A nanobody against an Actinomycetes TIR domain

The site on this TIR domain-containing protein from Actinomycetes posed an awkward chemical problem. It combined a loop rich in glycine, alanine and proline, which offered few large side chains to grip, with helices bearing both acidic and basic residues. The binder was a nanobody (VHH), numbered here sequentially along its chain. Every structure and binding outcome below was computed, and none came from measurement.

Target: MTIQTVRIFLSWCRRDKVHKEALLHDLRPALRLFTDLRVEWWGDDRLMVGEEFTPAIVDRIDECDFGLLLTSTHYLVSPYIRKHELPRFAGPAADKGALPVMLGVLPPFGSEIDFGGLAELNMFSREGKSYSATTGPRRAEFAIDLAAEIRRRALGQNGYTAA

Starting binder: QVQLQESGGGLVQPGGSLRLSCAASGSTDDITHMGWYRQAPGKQRELVAAISRKGMTDYADSVKGRFTISRDNAKNTVYLQMNSLKPEDTAVYYCTAFDSYLTRRYWGQGTQVTVSS

In silico complex, binder last:
């Protein structure tokens, strides 16, 4: 049995730290249940300290297999994300795959708002709700479903087709 | 898998026009953008134009104002209208499509465009 290693760039806005940490608290154990997948997180090291901000981020995006985009209104208005992260994952110039997650509330995609290409992607949510709108056991369910989607992406990207 | 079929290349005089077409078939539900790259002899492949499913566009500076990319979503087909062609536009033009779900870029076989008097 070959274990597939996937490098995921975590794209998130500092203002969403509480929800980001809550989601990862449940997501990491859910991913460890898979015996055929090892996930390595790129980009979450902003919490760990010390790294040069812009050059390190560019290198991490270049080295990742795809981006997990923790989206919210805060995410959409972040100048840093709009300039340095989002164009790599969404829009006509994207060169990396993306799994956007509805972490926080987003305005409707039919509005006059510039979503930077996010409207073209299949946004992950449960029952149309953001992670921030879930509580209690539904947060664990969100994380479990997201873990399964991450596995499908990782194994599909490497040519493996899950039954 | 996605297959891309280009058409519309050929020989044209400077100042002339050509229209390239590219039809996508197969598992196209996750294709987020399509477009063209070109490669001249001895040069690296470079972006010409790209268009997303909802019509966002990106153009190389060298073709802005002369080339127009468009998309027919019902036919999964993109078109490149090339006007005011110059000898430096001579290249093999490759259709491309990007699948954001599989993180995979697909390429067509290429079509030759030659601009010569």
């Amino acid at each position: 049995m070959t274990i597939q290693t996937v490098r995921i760039f975590l794209s998130w806005c500092r203002r969403d730290k509480v929800h980001k940490e809550a989601l990862l608290h449940d997501l990491r154990p859910a991913l460890r249940l898979f015996t055929d997948l090892r996930v390595e997180w790129w980009g979450d090291d902003r919490l760990m300290v010390g790294e040069e901000f812009t050059p390190a981020i560019v290198d991490r995006i270049d080295e990742c297999d795809f981006g997990l985009l923790l989206t919210s209104t805060h995410y959409l208005v972040s100048p840093y994300i709009r300039k340095h992260e989002l164009p790599r994952f969404a829009g006509p110039a994207a060169d990396k795959g993306a799994l956007p997650v509805m972490l926080g509330v987003l305005p409707p995609f039919g509005s006059e708002i510039d979503f930077g290409g996010l409207a073209e992607l299949n946004m992950f949510s449960r029952e149309g709700k953001s992670y921030s709108a879930t509580t209690g056991p539904r947060r664990a369910e969100f994380a479990i479903d997201l873990a399964a989607e991450i596995r499908r992406r990782a194994l599909g990207q490497n040519g493996y087709t899950a039954a | 898998q996605v297959q891309l079929q280009e058409s519309g290349g050929g020989l044209v005089q400077p100042g002339g026009s050509l229209r390239l077409s590219c039809a996508a078939s197969g598992s196209t539900d996750d294709i987020t953008h399509m477009g063209w790259y070109r490669q001249a002899p001895g040069k690296q492949r470079e972006l010409v134009a790209a268009i997303s499913r909802k019509g966002m566009t990106d153009y190389a500076d060298s073709v802005k104002g002369r080339f127009t990319i468009s998309r027919d979503n019902a036919k999964n087909t993109v078109y490149l209208q090339m006007n005011s062609l110059k000898p430096e536009d001579t290249a093999v033009y490759y259709c491309t499509a990007f699948d954001s779900y599989l993180t995979r870029r697909y390429w067509g076989q290429g079509t030759q465009v030659t601009v010569s008097s």

At the start, CDR1 and CDR2 gathered around the target's P92, with CDR2 also reaching E120, while CDR3 lay along target residues A94 to A98 and extended to R153 and Q157. Each mutant was built from the best design so far, called the reference, and compared with it.

1. Changing F to Y at position 98, in CDR3, probably left the binder holding the target far less tightly. F98 had rested against the target's D95 and K96, and the mutant had no reliable docked arrangement. Tyrosine added only a hydroxyl, so the ring may have sat where there was no room or partner for a polar tip.

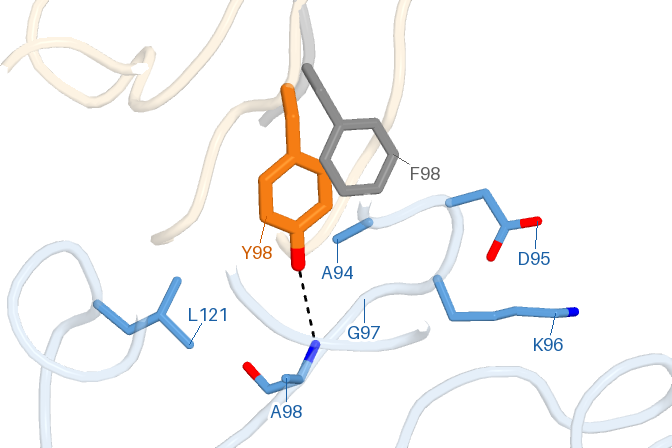
F to Y at binder position 98 beside target D95, K96 and G97, with the old side chain gray, the new one orange and target residues blue. The close-ups each come from a single predicted structure, whose polar contacts are dashed; the description keeps to bonds found in a majority of the models.

2. The mutant with R to P at position 53, in CDR2, was predicted to be much the weaker binder. R53 had made a backbone hydrogen bond to the target's E120, and with proline the complex could not be placed with confidence. Proline lacks an amide hydrogen and restricts the backbone, either of which could have disturbed this part of the loop.

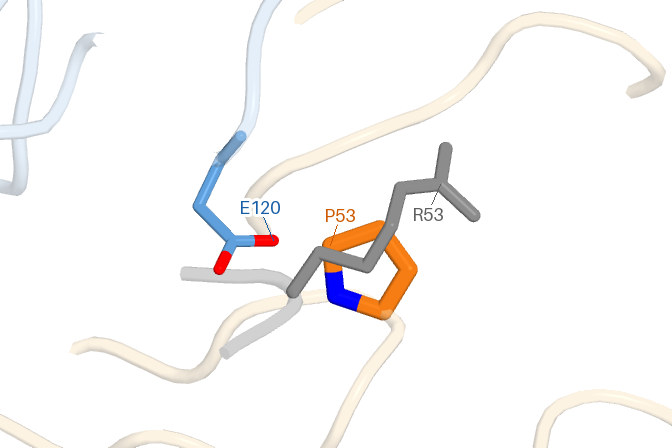
R to P at binder position 53, with target E120.

3. Carrying S to M at position 100 and R to Y at position 104, both in CDR3, the modelled complex appeared far less stable than the reference. S100 had formed a backbone-to-backbone hydrogen bond with the target's A98, while R104 had only grazed Q157. No dependable binding mode emerged, and the loss could not be assigned to either change alone.

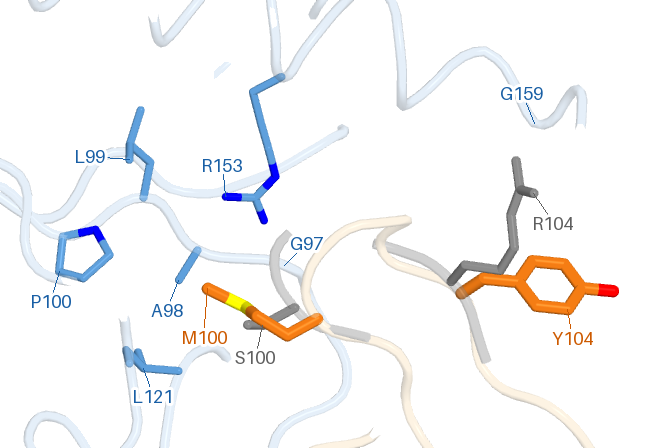
S to M at binder position 100 and R to Y at 104, near target G97, A98, L121 and R153.

4. Once K to L was introduced at position 54, in CDR2, the predicted interaction strengthened. Both residues lay against the target's A119 and E120 and made a backbone hydrogen bond to E120, so the contacts did not explain the gain. Leucine may have covered this patch better while sparing the cost of partly burying a charge. This mutant became the reference.

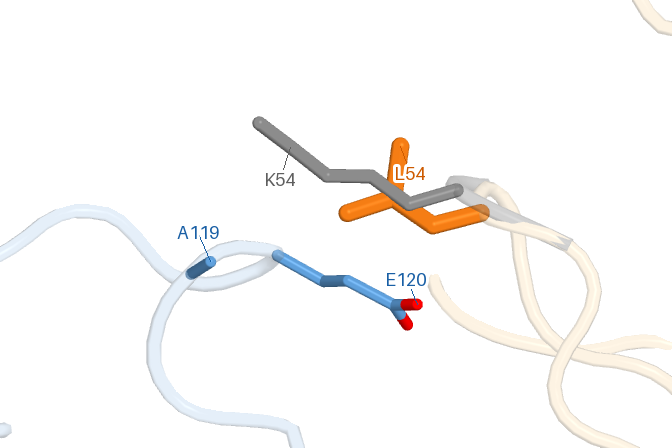
K to L at binder position 54, with target A119 and E120.

5. For Y to H at position 101, in CDR3, the predicted outcome was essentially no change in affinity. In the reference, Y101 hydrogen-bonded to the target's E149 and leaned on R153. Histidine kept the packing and bonded to R153 instead, which suggested that a ring against this arginine mattered more than a particular polar partner. The change was not kept.

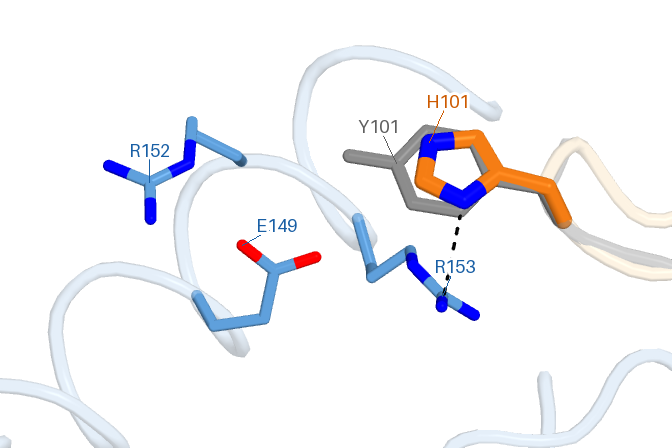
Y to H at binder position 101, with target E149, R152 and R153.

6. Carrying R to Y at position 53, the binder formed a weaker computed interaction than the reference did. R53 had lain against the target's E120, which tyrosine scarcely reached. A flexible, positive side chain plausibly suited this acidic neighbor, and both tyrosine and the earlier proline had given that up.

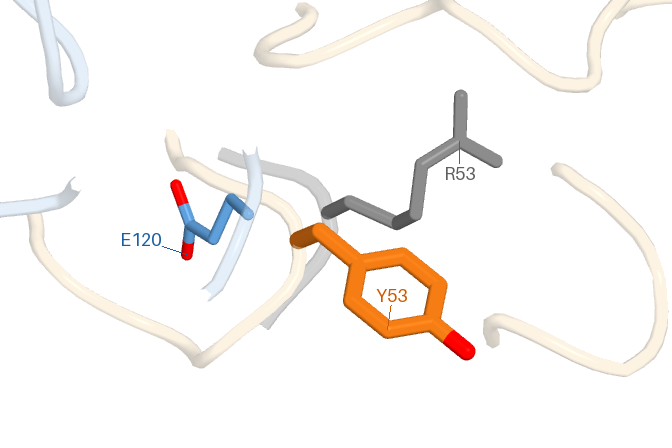
R to Y at binder position 53, with target E120.

7. Changing F to N at position 98 probably loosened binding a great deal. The phenyl ring had covered the target's D95, K96 and G97, whereas the mutant found no trustworthy placement. With both a larger and a smaller polar replacement faring badly, the position seemed to need a wholly nonpolar ring.

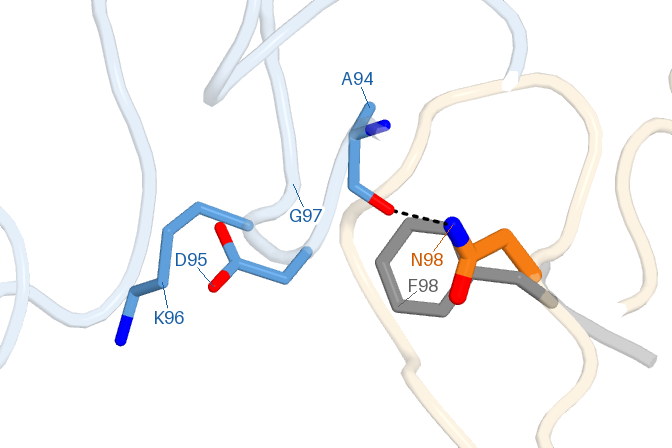
F to N at binder position 98, with target A94 through G97.

8. The mutant with R to S at position 104 was expected to be the weaker binder. In the current reference, R104 hydrogen-bonded to the backbone of the target's G156 and rested on Y160; serine made no lasting contact. Elsewhere, the binder's F98 traded target G97 for A94, and its L102 picked up G156. These shifts apparently did not compensate for the arginine's lost reach.

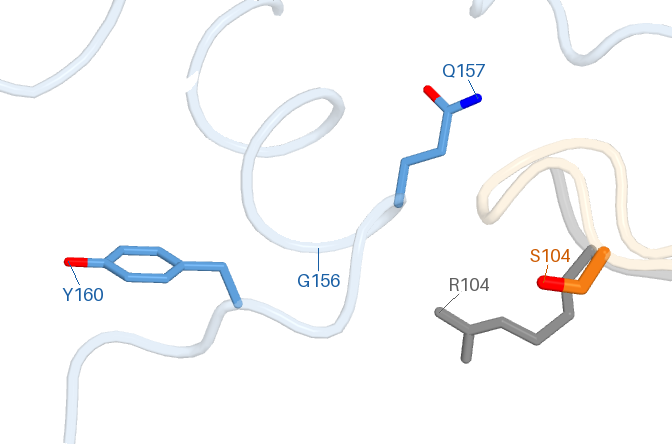
R to S at binder position 104, with target G156, Q157 and Y160.

9. Carrying R to N at position 105, in CDR3, the complex appeared far less stable in the prediction. R105 had hydrogen-bonded to the backbone of the target's A94, and the mutant yielded no convincing complex. Asparagine could also donate hydrogen bonds, but was perhaps too short, and it lacked a positive charge to complement the target's nearby D95.

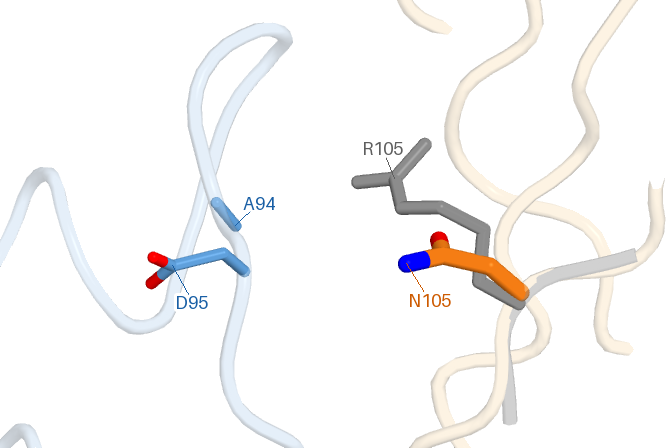
R to N at binder position 105, laid onto the reference pose beside target A94 and D95.

10. Once D to A was introduced at position 58, in CDR2, the modelled interaction persisted at about the same strength. Alanine touched the target's P92 as aspartate had, and the binder's H33 gained packing against A94. The carboxylate therefore seemed dispensable, but the reference retained D58.

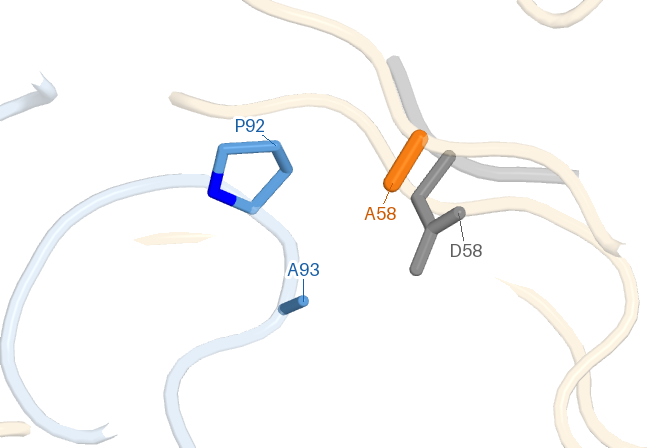
D to A at binder position 58, with target P92 and A93.

11. For R to D at position 104, the predicted outcome was a loss of affinity. Like serine, aspartate lost the bond to the target's G156 backbone and the packing on Y160, and the binder's F98 again shifted from G97 to A94. Because a neutral and an acidic residue behaved alike, losing arginine was a likelier cause than adding a negative charge.

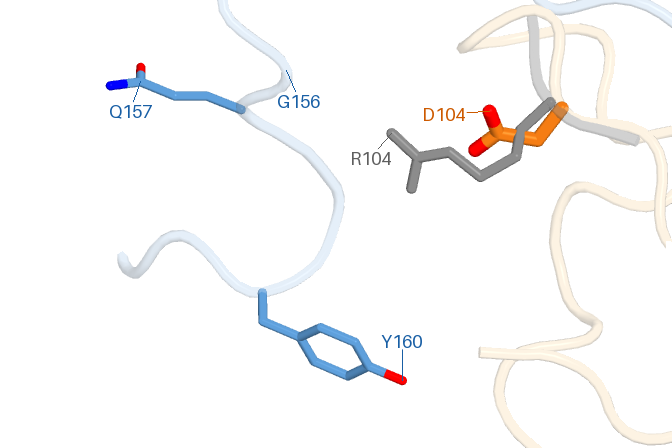
R to D at binder position 104, with target G156, Q157 and Y160.

12. Carrying D to E at position 30, in CDR1, the binder formed a predicted interaction that roughly matched that of the reference. Either acid only brushed the target's N122, so an extra methylene at the rim had little to act on. D30 stayed.

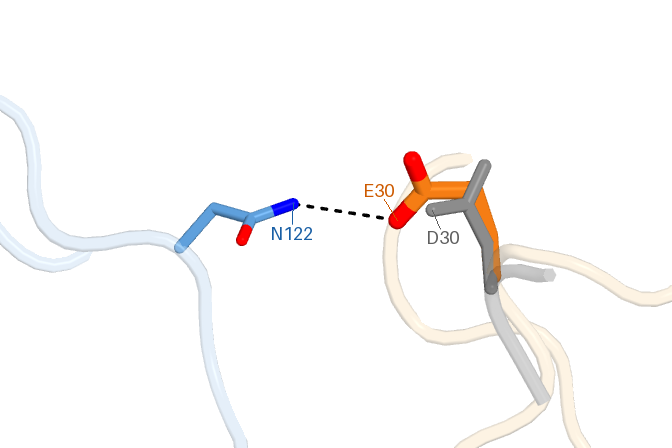
D to E at binder position 30, with target N122.

13. Changing H to E at position 33, in CDR1, probably left the binder far more loosely attached. H33 had sat on the target's P92 and hydrogen-bonded to the backbone at P92 and A94; the mutant did not settle into a credible pose. Backbone carbonyls need donors, and a charged glutamate would have offered only acceptors.

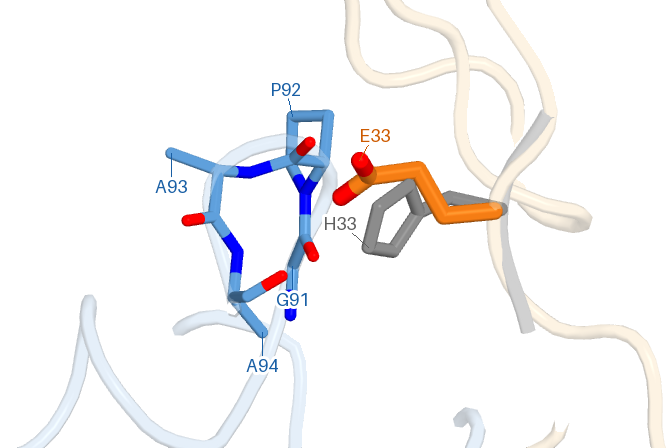
H to E at binder position 33, laid onto the reference pose beside target G91 through A94.

14. The mutant with S to N at position 100 was predicted to be the stronger binder. Serine had held only the backbone of the target's A98. Asparagine bonded to the backbone at both F89 and A98 and packed against G97 and L121, while the binder's T103 gained a bond to the D65 backbone. A compact amide seemed to fill this space and satisfy its polar groups. This mutant became the reference.

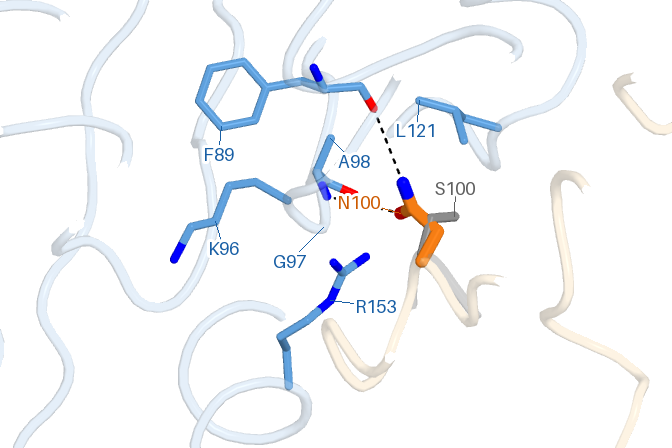
S to N at binder position 100, with target F89, G97, A98 and L121.

15. Carrying H to N at position 33 and T to N at position 103, the computed complex appeared more stable than the reference. N33 kept histidine's bonds to the target's P92 and A94 backbone and added one to G91, though it no longer packed on A94. N103, in CDR3, kept threonine's bonds to the target's D65 and G97 backbone but lost the packing on K96. Elsewhere in the binder, S52 reached G91, Y101 bonded to the R152 backbone, and N100 lost its bond to F89. Unlike glutamate, asparagine at 33 could still donate hydrogen bonds, but neither change could be credited alone. Both were carried forward.

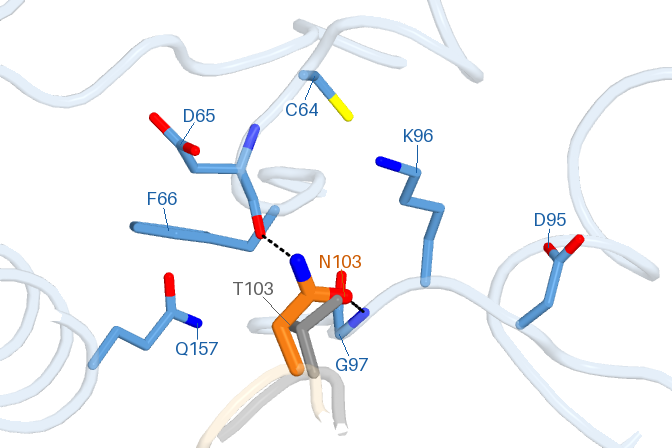
T to N at binder position 103, with target D65, K96, G97 and Q157.

16. Once M to S at position 56, in CDR2, and Y to F at position 101 were introduced, the predicted interaction remained much as it was. M56 had spanned the target's P92, G116 and G117, whereas serine only skimmed P92 and E120. F101 lost the bond to the R152 backbone but packed on R152 and R153 and kept a backbone bond to Q157. Both changes may have been neutral, or they may have offset each other. Neither was kept.

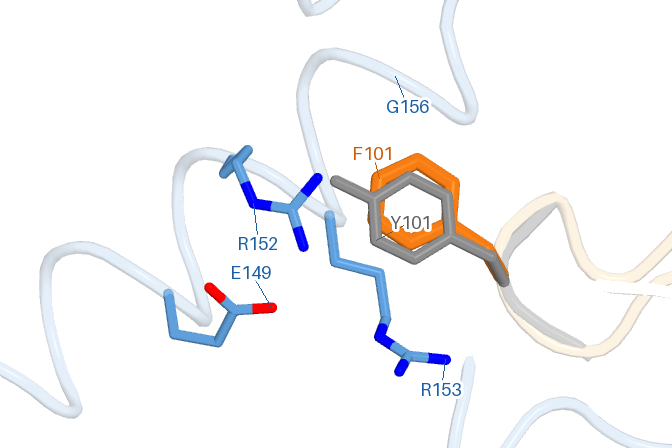
Y to F at binder position 101, with target E149, R152, R153 and G156.

The best design overall was mutant 15, which carried H to N at 33, K to L at 54, S to N at 100 and T to N at 103. Its interface was modelled with confidence, and it was predicted to bind far better than the start.

Final binder: QVQLQESGGGLVQPGGSLRLSCAASGSTDDITNMGWYRQAPGKQRELVAAISRLGMTDYADSVKGRFTISRDNAKNTVYLQMNSLKPEDTAVYYCTAFDNYLNRRYWGQGTQVTVSS

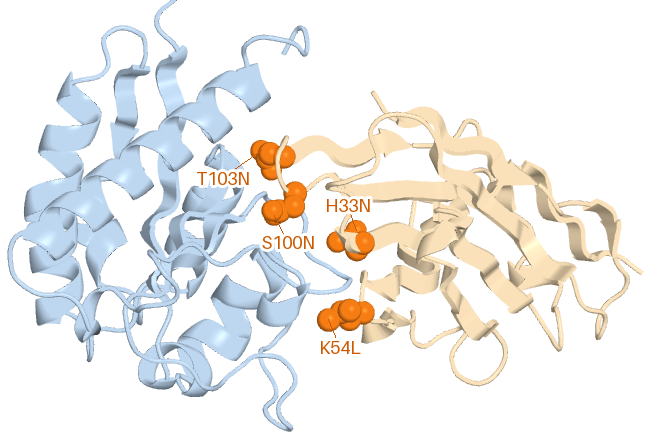
The whole final complex, with the target pale blue, the binder pale orange and the side chains that differ from the start as orange spheres.

For this target, the predictions favored side chains that could hydrogen-bond to its exposed backbone: compact amides at binder positions 33, 100 and 103, facing target G91, P92 and A94, then A98, then D65 and G97, and a long arginine at 105 reaching A94. They favored phenylalanine at 98 over target D95 to G97, leucine at 54 against A119 and E120, and a ring at 101 against R153. Arginine was also preferred at 53 and 104, although neither was among the final design's main contacts. Binder positions 30 and 58 tolerated the changes tried. The predictions argued against an acid at 33, proline or tyrosine at 53, polar replacements at 98, short side chains at 104 or 105, and methionine at 100 paired with tyrosine at 104.